# Side-chain swaps in a minibinder against an AIG2-like gamma-glutamyl cyclotransferase

The target is an AIG2-like gamma-glutamyl cyclotransferase from Bacillota.

Target sequence: MKTKLYIAYGSNMDIRQMAFRCPTAKLICTSEVDGYRLLFRGSQTGAYATIEKANGYKVPVIVWEIGETDEMNLDRYEGFPAFYYKKDLTVSVNGKLEKAMAYIMDERRSLGEPSYRYYKVIEDAYSEFHLDINILEKALEDTIAEGDGDVY

Starting binder: MKMKKLSDDQKEELGYMIVHLTYLIQLLIRVIKMIEKSIEEGDDDAEEKIEKITDIASDLIDMIYDTIKEIKELVF

Predicted starting complex, target first:
Amino acid sequence: MKTKLYIAYGSNMDIRQMAFRCPTAKLICTSEVDGYRLLFRGSQTGAYATIEKANGYKVPVIVWEIGETDEMNLDRYEGFPAFYYKKDLTVSVNGKLEKAMAYIMDERRSLGEPSYRYYKVIEDAYSEFHLDINILEKALEDTIAEGDGDVY
Amino acid sequence: MKMKKLSDDQKEELGYMIVHLTYLIQLLIRVIKMIEKSIEEGDDDAEEKIEKITDIASDLIDMIYDTIKEIKELVF
């Protein structure tokens, strides 16, 4: 059975939600994506995590090993290709650089605040995996600042 | 309300949005059945399980709503 590496930076960092969506997925490790920053895009009532290129930034991620059925489930859950596109990114896995697939939201979508429930799922994952909460907090601050600042 | 004339690319995008919406609804149905099962079993940790499962259901409902809004904006 073919597998690939998948990186999660949103609700799929939650082990329980990931197990529901991708029953055969295996947790590999935490890692970071260099040269990207975390933001929230979508609409006023449905902003969700995304990443985009930003020099000097990094995004904490969970690395999963997924099968073909898992990827089919993720494609439908993420709304690929309508809402998210796929990109292969480089991450460190146990000291080796590996290629891993990420879903990235179309950058033309509006910046917006995530719901409290969605944000808390990610926040709890940061706590569980001992990730740098300042990066998550900065993502929300950047989203709000750039959403407001664009009118000027 | 006047319906927009969609390009071939926009029609394809609408198709993917419909597939996405249908799948979210199917997931929500599964989650509702999991809530029902957790209530029937009544395990010692049932309250915690139901809270986590209902959080998943709430997220799916938000996504369904947003997808409907995106379809509406594309079409109208």
């Amino acid at each position: 059975m073919k597998t690939k590496l998948y990186i999660a930076y949103g609700s799929n960092m939650d082990i329980r939600q990931m197990a529901f969506r991708c029953p055969t997925a295996k947790l590999i490790c935490t890692s970071e994506v260099d040269g990207y920053r975390l933001l929230f895009r979508g609409s006023q009532t449905g902003a969700y995590a995304t990443i985009e290129k930003a020099n000097g930034y990094k995004v904490p991620v969970i690395v999963w090993e997924i099968g073909e059925t898992d990827e089919m489930n993720l494609d439908r859950y993420e709304g690929f290709p309508a809402f998210y596109y796929k990109k292969d990114l480089t991450v460190s896995v146990n000291g080796k650089l590996e290629k891993a697939m990420a879903y990235i939201m179309d950058e033309r979508r509006s910046l917006g605040e995530p719901s409290y429930r969605y944000y808390k799922v990610i926040e709890d994952a940061y706590s569980e995996f001992h990730l740098d909460i300042n990066i998550l907090e900065k993502a929300l601050e950047d989203t709000i600042a750039e959403g407001d600042g664009d009118v000027y | 309300m006047k319906m927009k004339k969609l390009s071939d690319d926009q029609k394809e995008e609408l198709g993917y949005m419909i597939v996405h919406l249908t799948y979210l609804i199917q997931l929500l149905i599964r989650v509702i059945k999991m809530i029902e099962k957790s209530i029937e079993e009544g395990d010692d940790d049932a309250e915690e399980k139901i809270e986590k499962i209902t959080d998943i259901a709430s997220d799916l409902i938000d996504m369904i709503y947003d997808t409907i809004k995106e379809i509406k904006e594309l079409v109208f």

None of these binders has been made or assayed; all structures and binding effects are predictions.

## Contacts around target Gln17, Phe20 and Tyr48

The first candidate carries I56R, and predicted binding is down against the starting design, which remains the reference. Binder Ile56, on helix 2, rests against target Gln17, whereas the arginine cannot be placed reliably. A positive charge may be unwelcome so near target Arg21.

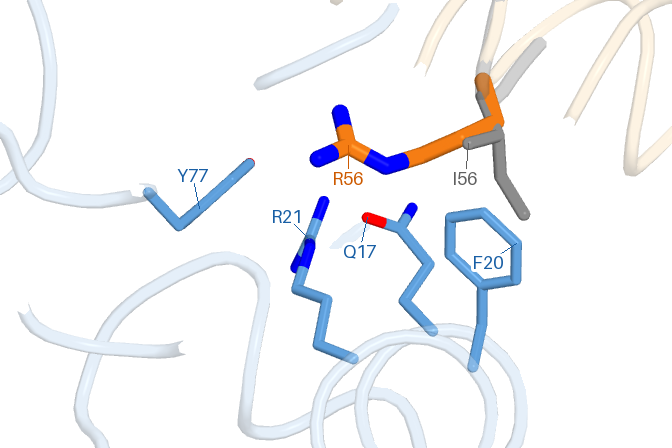
I56R laid onto the earlier pose, with the old side chain gray, the new one orange, and target Gln17, Phe20, Arg21 and Tyr77 blue. Only one of the repeated predictions is pictured each time, with dashes for its possible hydrogen bonds; the text follows the consensus of the predictions, so the two can differ.

On the predictions, R30L+D66Q is a loss for binding. In the reference, binder Arg30 lies against target Phe20, and binder Asp66 hydrogen-bonds to target Thr45 and Tyr48. The longer, neutral glutamine may disrupt those bonds, but the candidate's geometry is uncertain and either swap could be responsible.

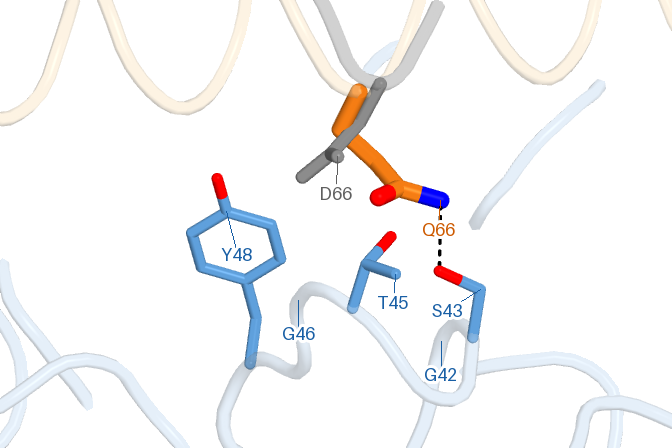
D66Q with target Gly42, Ser43, Thr45, Gly46 and Tyr48.

Candidate L24V+I56N is predicted to enhance affinity. Shortening binder Leu24 to valine gives up its contact with target Tyr77, while binder Asn56 keeps the contact with target Gln17. An amide may suit that polar neighbor better than isoleucine, although neither swap is examined alone. Both enter the new reference.

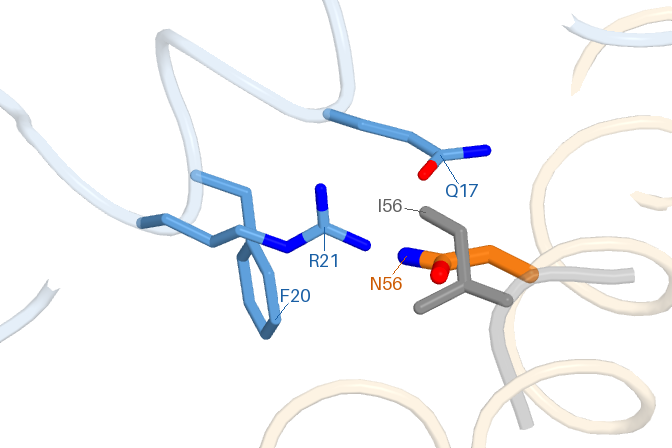
I56N with target Gln17, Phe20 and Arg21.

## The target surface from Asn73 to Phe83

Set against this reference, Y23R+V31F is computed to bind far worse. Binder Tyr23, on helix 1, spreads across target Asn73, Arg76 and Tyr77, and binder Val31 touches target Phe20. No dependable arrangement emerges for the replacements. Charge repulsion from target Arg76 and crowding by the new phenylalanine are both plausible causes.

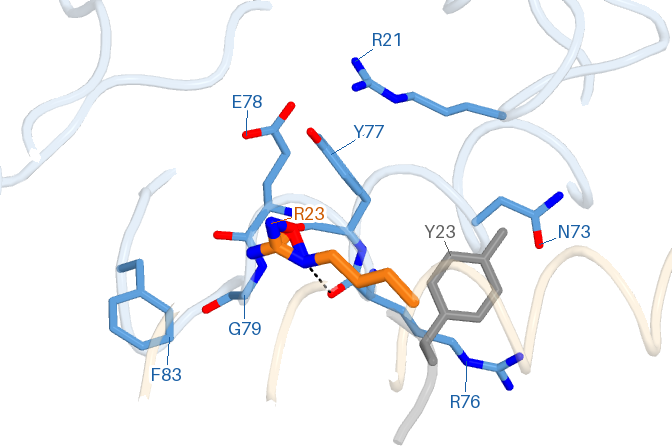
Y23R with target residues including Arg21, Asn73, Arg76 and Tyr77.

H20Y produces much looser predicted binding than the reference. Binder His20 hydrogen-bonds to the backbone of target Arg76 and Tyr77 and fits against Gly79 and Phe83. The tyrosine's position is unresolved, but its longer side chain probably cannot reproduce those bonds in the same space.

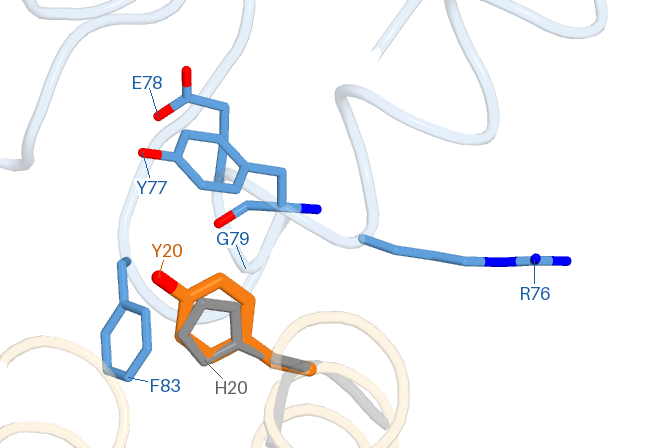
H20Y laid onto the earlier pose, with target Arg76, Tyr77, Glu78, Gly79 and Phe83.

With Y16R+D59N, binding is expected to decrease sharply. In the reference, binder Tyr16 leans on target Pro81, and binder Asp59 forms a salt bridge with target Arg117. The swaps remove both the aromatic ring and the negative charge, and no trustworthy model shows which matters more.

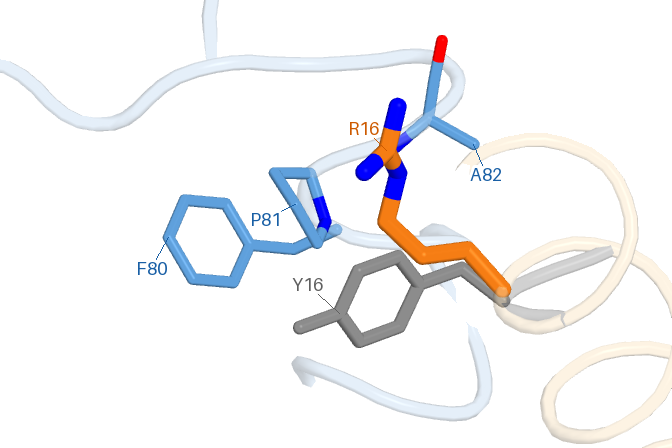
Y16R laid onto the earlier pose, with target Phe80, Pro81 and Ala82.

## Helix 2 and the target's arginines

I53D sends predicted binding up and joins the reference. Binder Ile53 only grazes target Arg16, whereas aspartate forms a salt bridge with it. Binder Lys49 also comes to rest against that arginine, and binder Lys52 no longer holds a like charge close to it. Better charge pairing is the likely explanation.

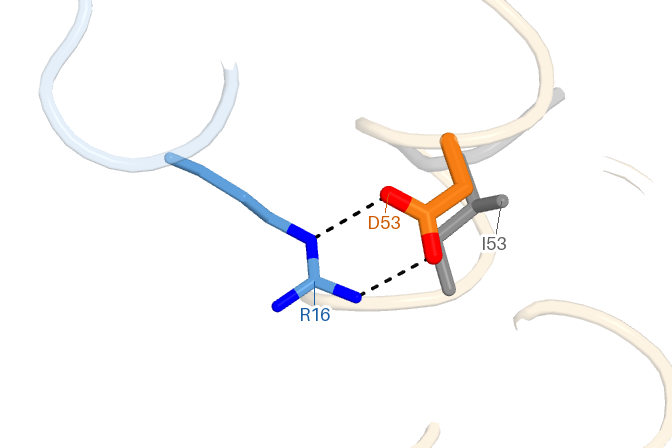
I53D with target Arg16.

Candidate D53W is modelled as affinity-preserving. The salt bridge and binder Lys49's contact with target Arg16 disappear, but the tryptophan settles against target Phe20, and binder Leu27 reaches target Arg21. The added packing may offset the lost charge pair. The reference keeps Asp53.

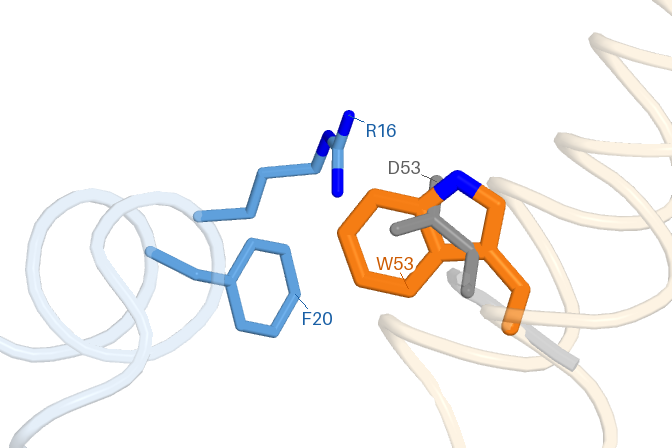
D53W with target Arg16 and Phe20.

Compared with the reference, N56E+S58L has about equivalent computed binding and is not adopted. Binder Glu56 still touches target Gln17 and adds a salt bridge to target Arg21, while leucine, like serine, meets target Arg117. The contacts do not explain why the extra bridge brings no net benefit.

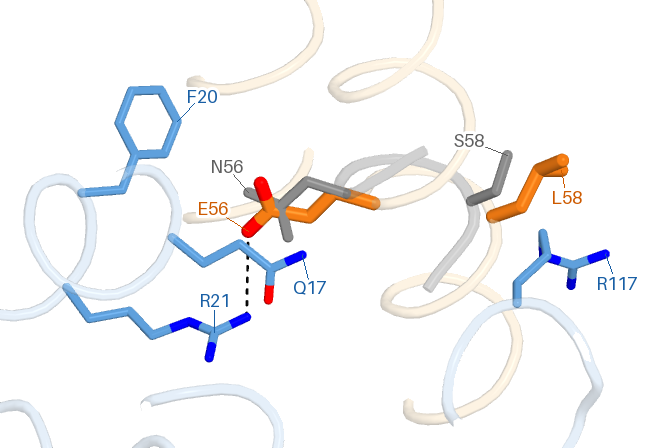
N56E+S58L with target Gln17, Phe20, Arg21 and Arg117.

D53E+D62N yields looser predicted binding. Binder Glu53 keeps the charge but loses the bridge to target Arg16, which parts from binder Lys49 and again lies near binder Lys52. At binder position 62, asparagine gives up the bridge to target Arg117 and only brushes target Tyr48 and Ser115. Either lost bridge could account for the decline.

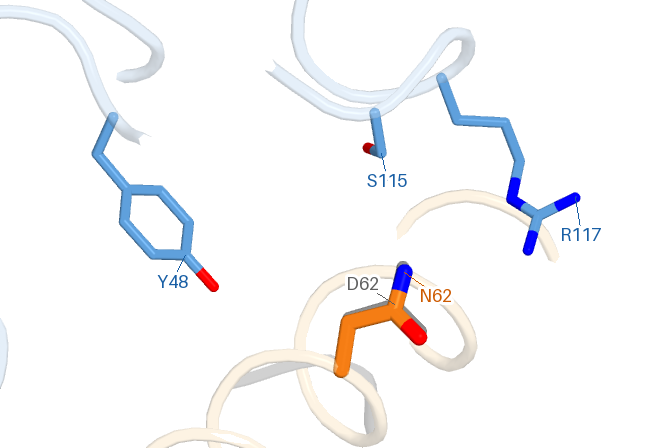
D62N with target Tyr48, Ser115 and Arg117.

## Helix 1 around target Tyr77

Once L27P+K49E is introduced, binding is expected to fall far below the reference. Binder Leu27 ordinarily contacts target Tyr77, and binder Lys49 contacts target Arg16; neither replacement can be located with confidence. Proline lacks the backbone hydrogen-bond donor that a helix needs, so distortion of helix 1 is a reasonable inference, though K49E may contribute.

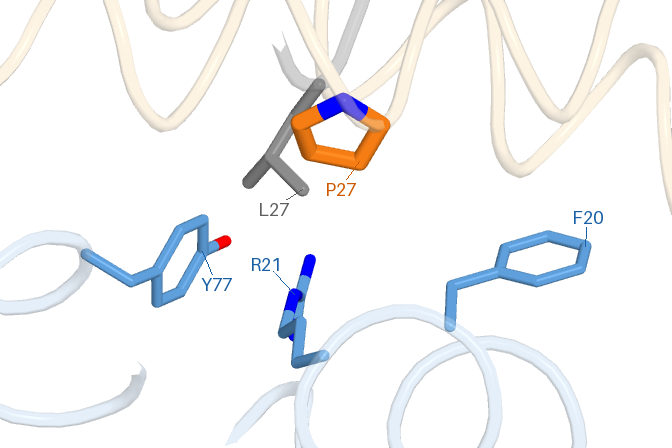
L27P with target Phe20, Arg21 and Tyr77.

For H20N+Y23A, predicted binding is steeply down. Asparagine may fail to reach the backbone of target Arg76 and Tyr77 as binder His20 does, and alanine is too small to cover the surface under binder Tyr23. The bound arrangement is uncertain, and the two effects cannot be separated.

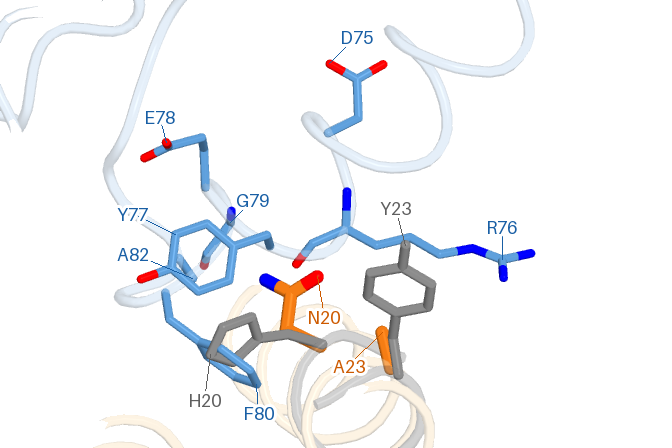
H20N+Y23A with target residues including Arg76, Tyr77, Glu78 and Gly79.

## The target's Arg16 to Arg21 patch and the Arg109 side

In the model, D53L amounts to a loss for binding. Leucine cannot replace the salt bridge to target Arg16 and, unlike tryptophan, finds no lasting alternative contact. Binder Lys49 leaves that arginine, and the positive charge of binder Lys52 returns to its vicinity.

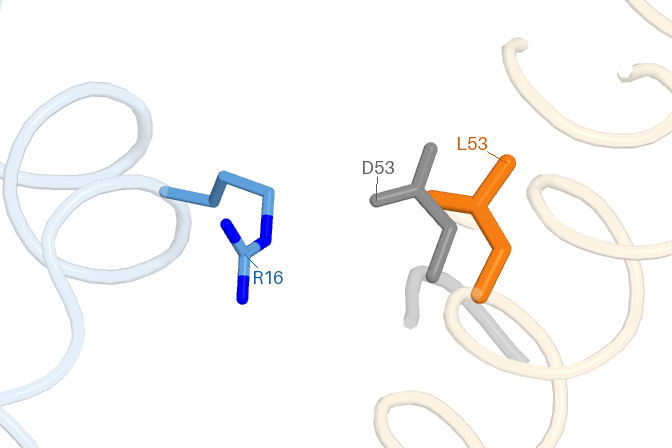
D53L with target Arg16.

Candidate M34A+S58L is predicted to be strongly affinity-enhancing, and it becomes the reference. Binder positions 34 and 58 keep their respective partners, target Phe20 and Arg117. Elsewhere, binder Tyr23 gains a hydrogen bond to the backbone of target Arg21, binder Leu27 gains contact with the same residue, and binder Lys69 loses a hydrogen bond to target Thr45. The small alanine may let helix 1 sit closer. S58L brings no gain alongside N56E, which hints at a role for M34A but does not isolate it.

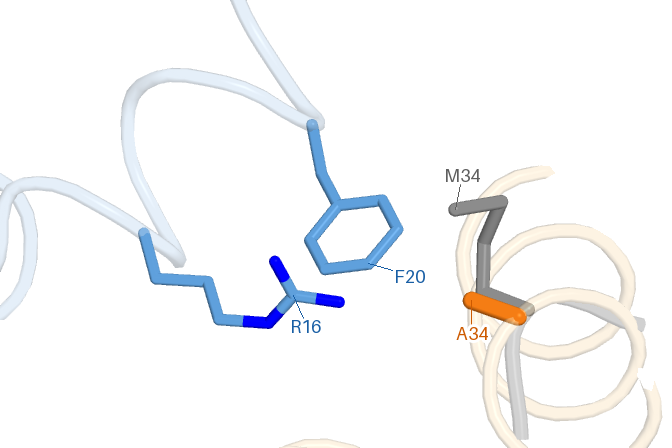
M34A with target Arg16 and Phe20.

Weighed against the new reference, Y23F is computed to bind about equally well, and tyrosine stays. Phenylalanine loses the hydrogen bond to target Arg21 but still covers target Asn73, Arg76 and Tyr77. The ring therefore appears to matter more than the hydroxyl.

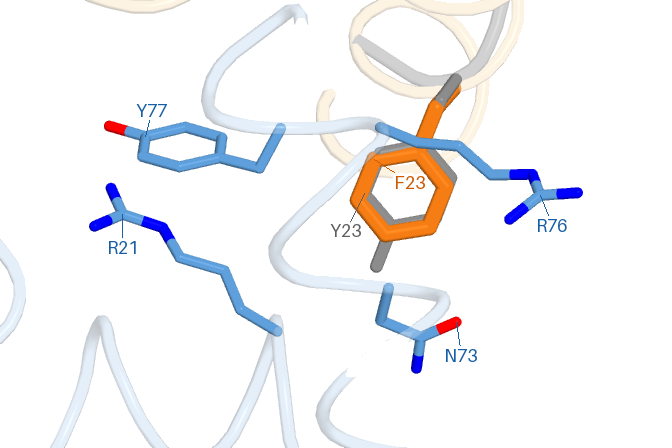
Y23F with target Arg21, Asn73, Arg76 and Tyr77.

M63F+E70Q gives weaker predicted binding than the reference. Binder Phe63 meets target Tyr48 and Tyr77, as methionine does. At binder position 70, glutamine trades the salt bridge with target Arg109 for a hydrogen bond and touches target Phe83. The cost could come from the lost charge, the rigid ring or both.

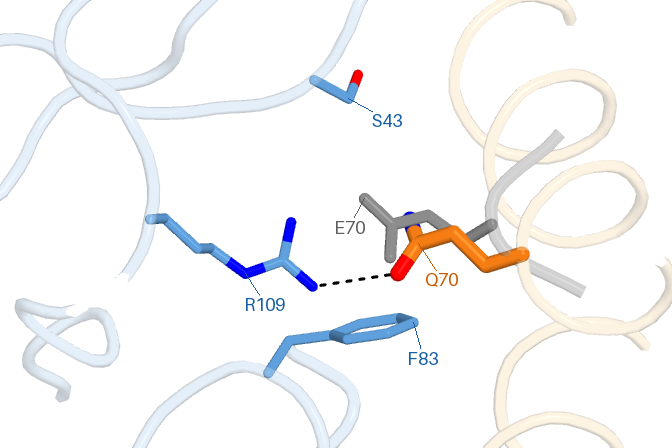
E70Q with target Ser43, Phe83 and Arg109.

With D53A in place, binding is expected to decrease greatly. In this reference, binder Asp53 both bridges to target Arg16 and touches target Phe20, while alanine holds neither contact. That loss apparently outweighs any relief from binder Lys49's positive charge no longer lying near target Arg16.

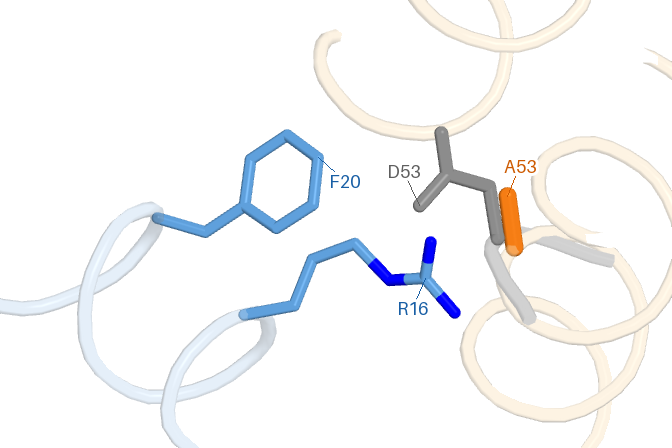
D53A with target Arg16 and Phe20.

## The interface as a whole

The best design carries L24V+M34A+I53D+I56N+S58L. It is predicted to bind far better than the start, with a confidently modelled interface.

Final binder: MKMKKLSDDQKEELGYMIVHLTYVIQLLIRVIKAIEKSIEEGDDDAEEKIEKDTDNALDLIDMIYDTIKEIKELVF

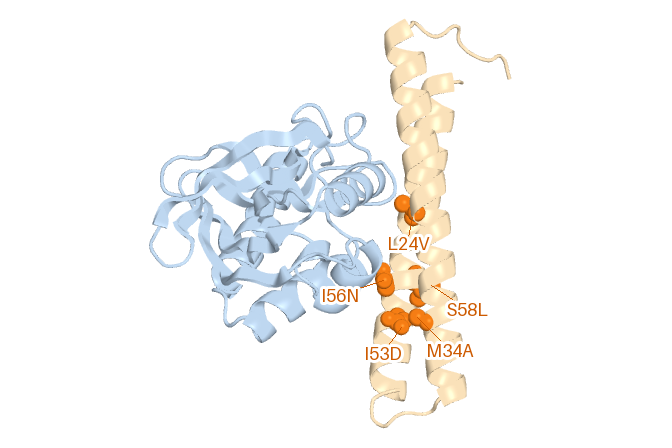
The final complex, with the target pale blue, the binder pale orange and side chains that differ from the start as orange spheres.

On binder helix 1, the predictions favor histidine at 20 for bonding to the target backbone and an aromatic ring at 23, either tyrosine or phenylalanine. Binder Leu27, Val31 and a small Ala34 gather around target Phe20. Ala34 is supported only together with Leu58, as Val24 is with Asn56.

On binder helix 2, they favor acidic side chains facing the target's arginines: Asp53 for target Arg16, Asp59 and Asp62 for target Arg117, and Glu70 for target Arg109. Binder Asp66 adds hydrogen bonds to target Thr45 and Tyr48. Of these positions, only 53 is varied alone, and there tryptophan is a comparable alternative.

The predictions argue against binder tyrosine at 20, arginine at 56 and aliphatic side chains at 53. Less directly, the paired swaps caution against placing proline within helix 1, removing the rings at binder positions 16 and 23, or neutralizing the interface acids of helix 2.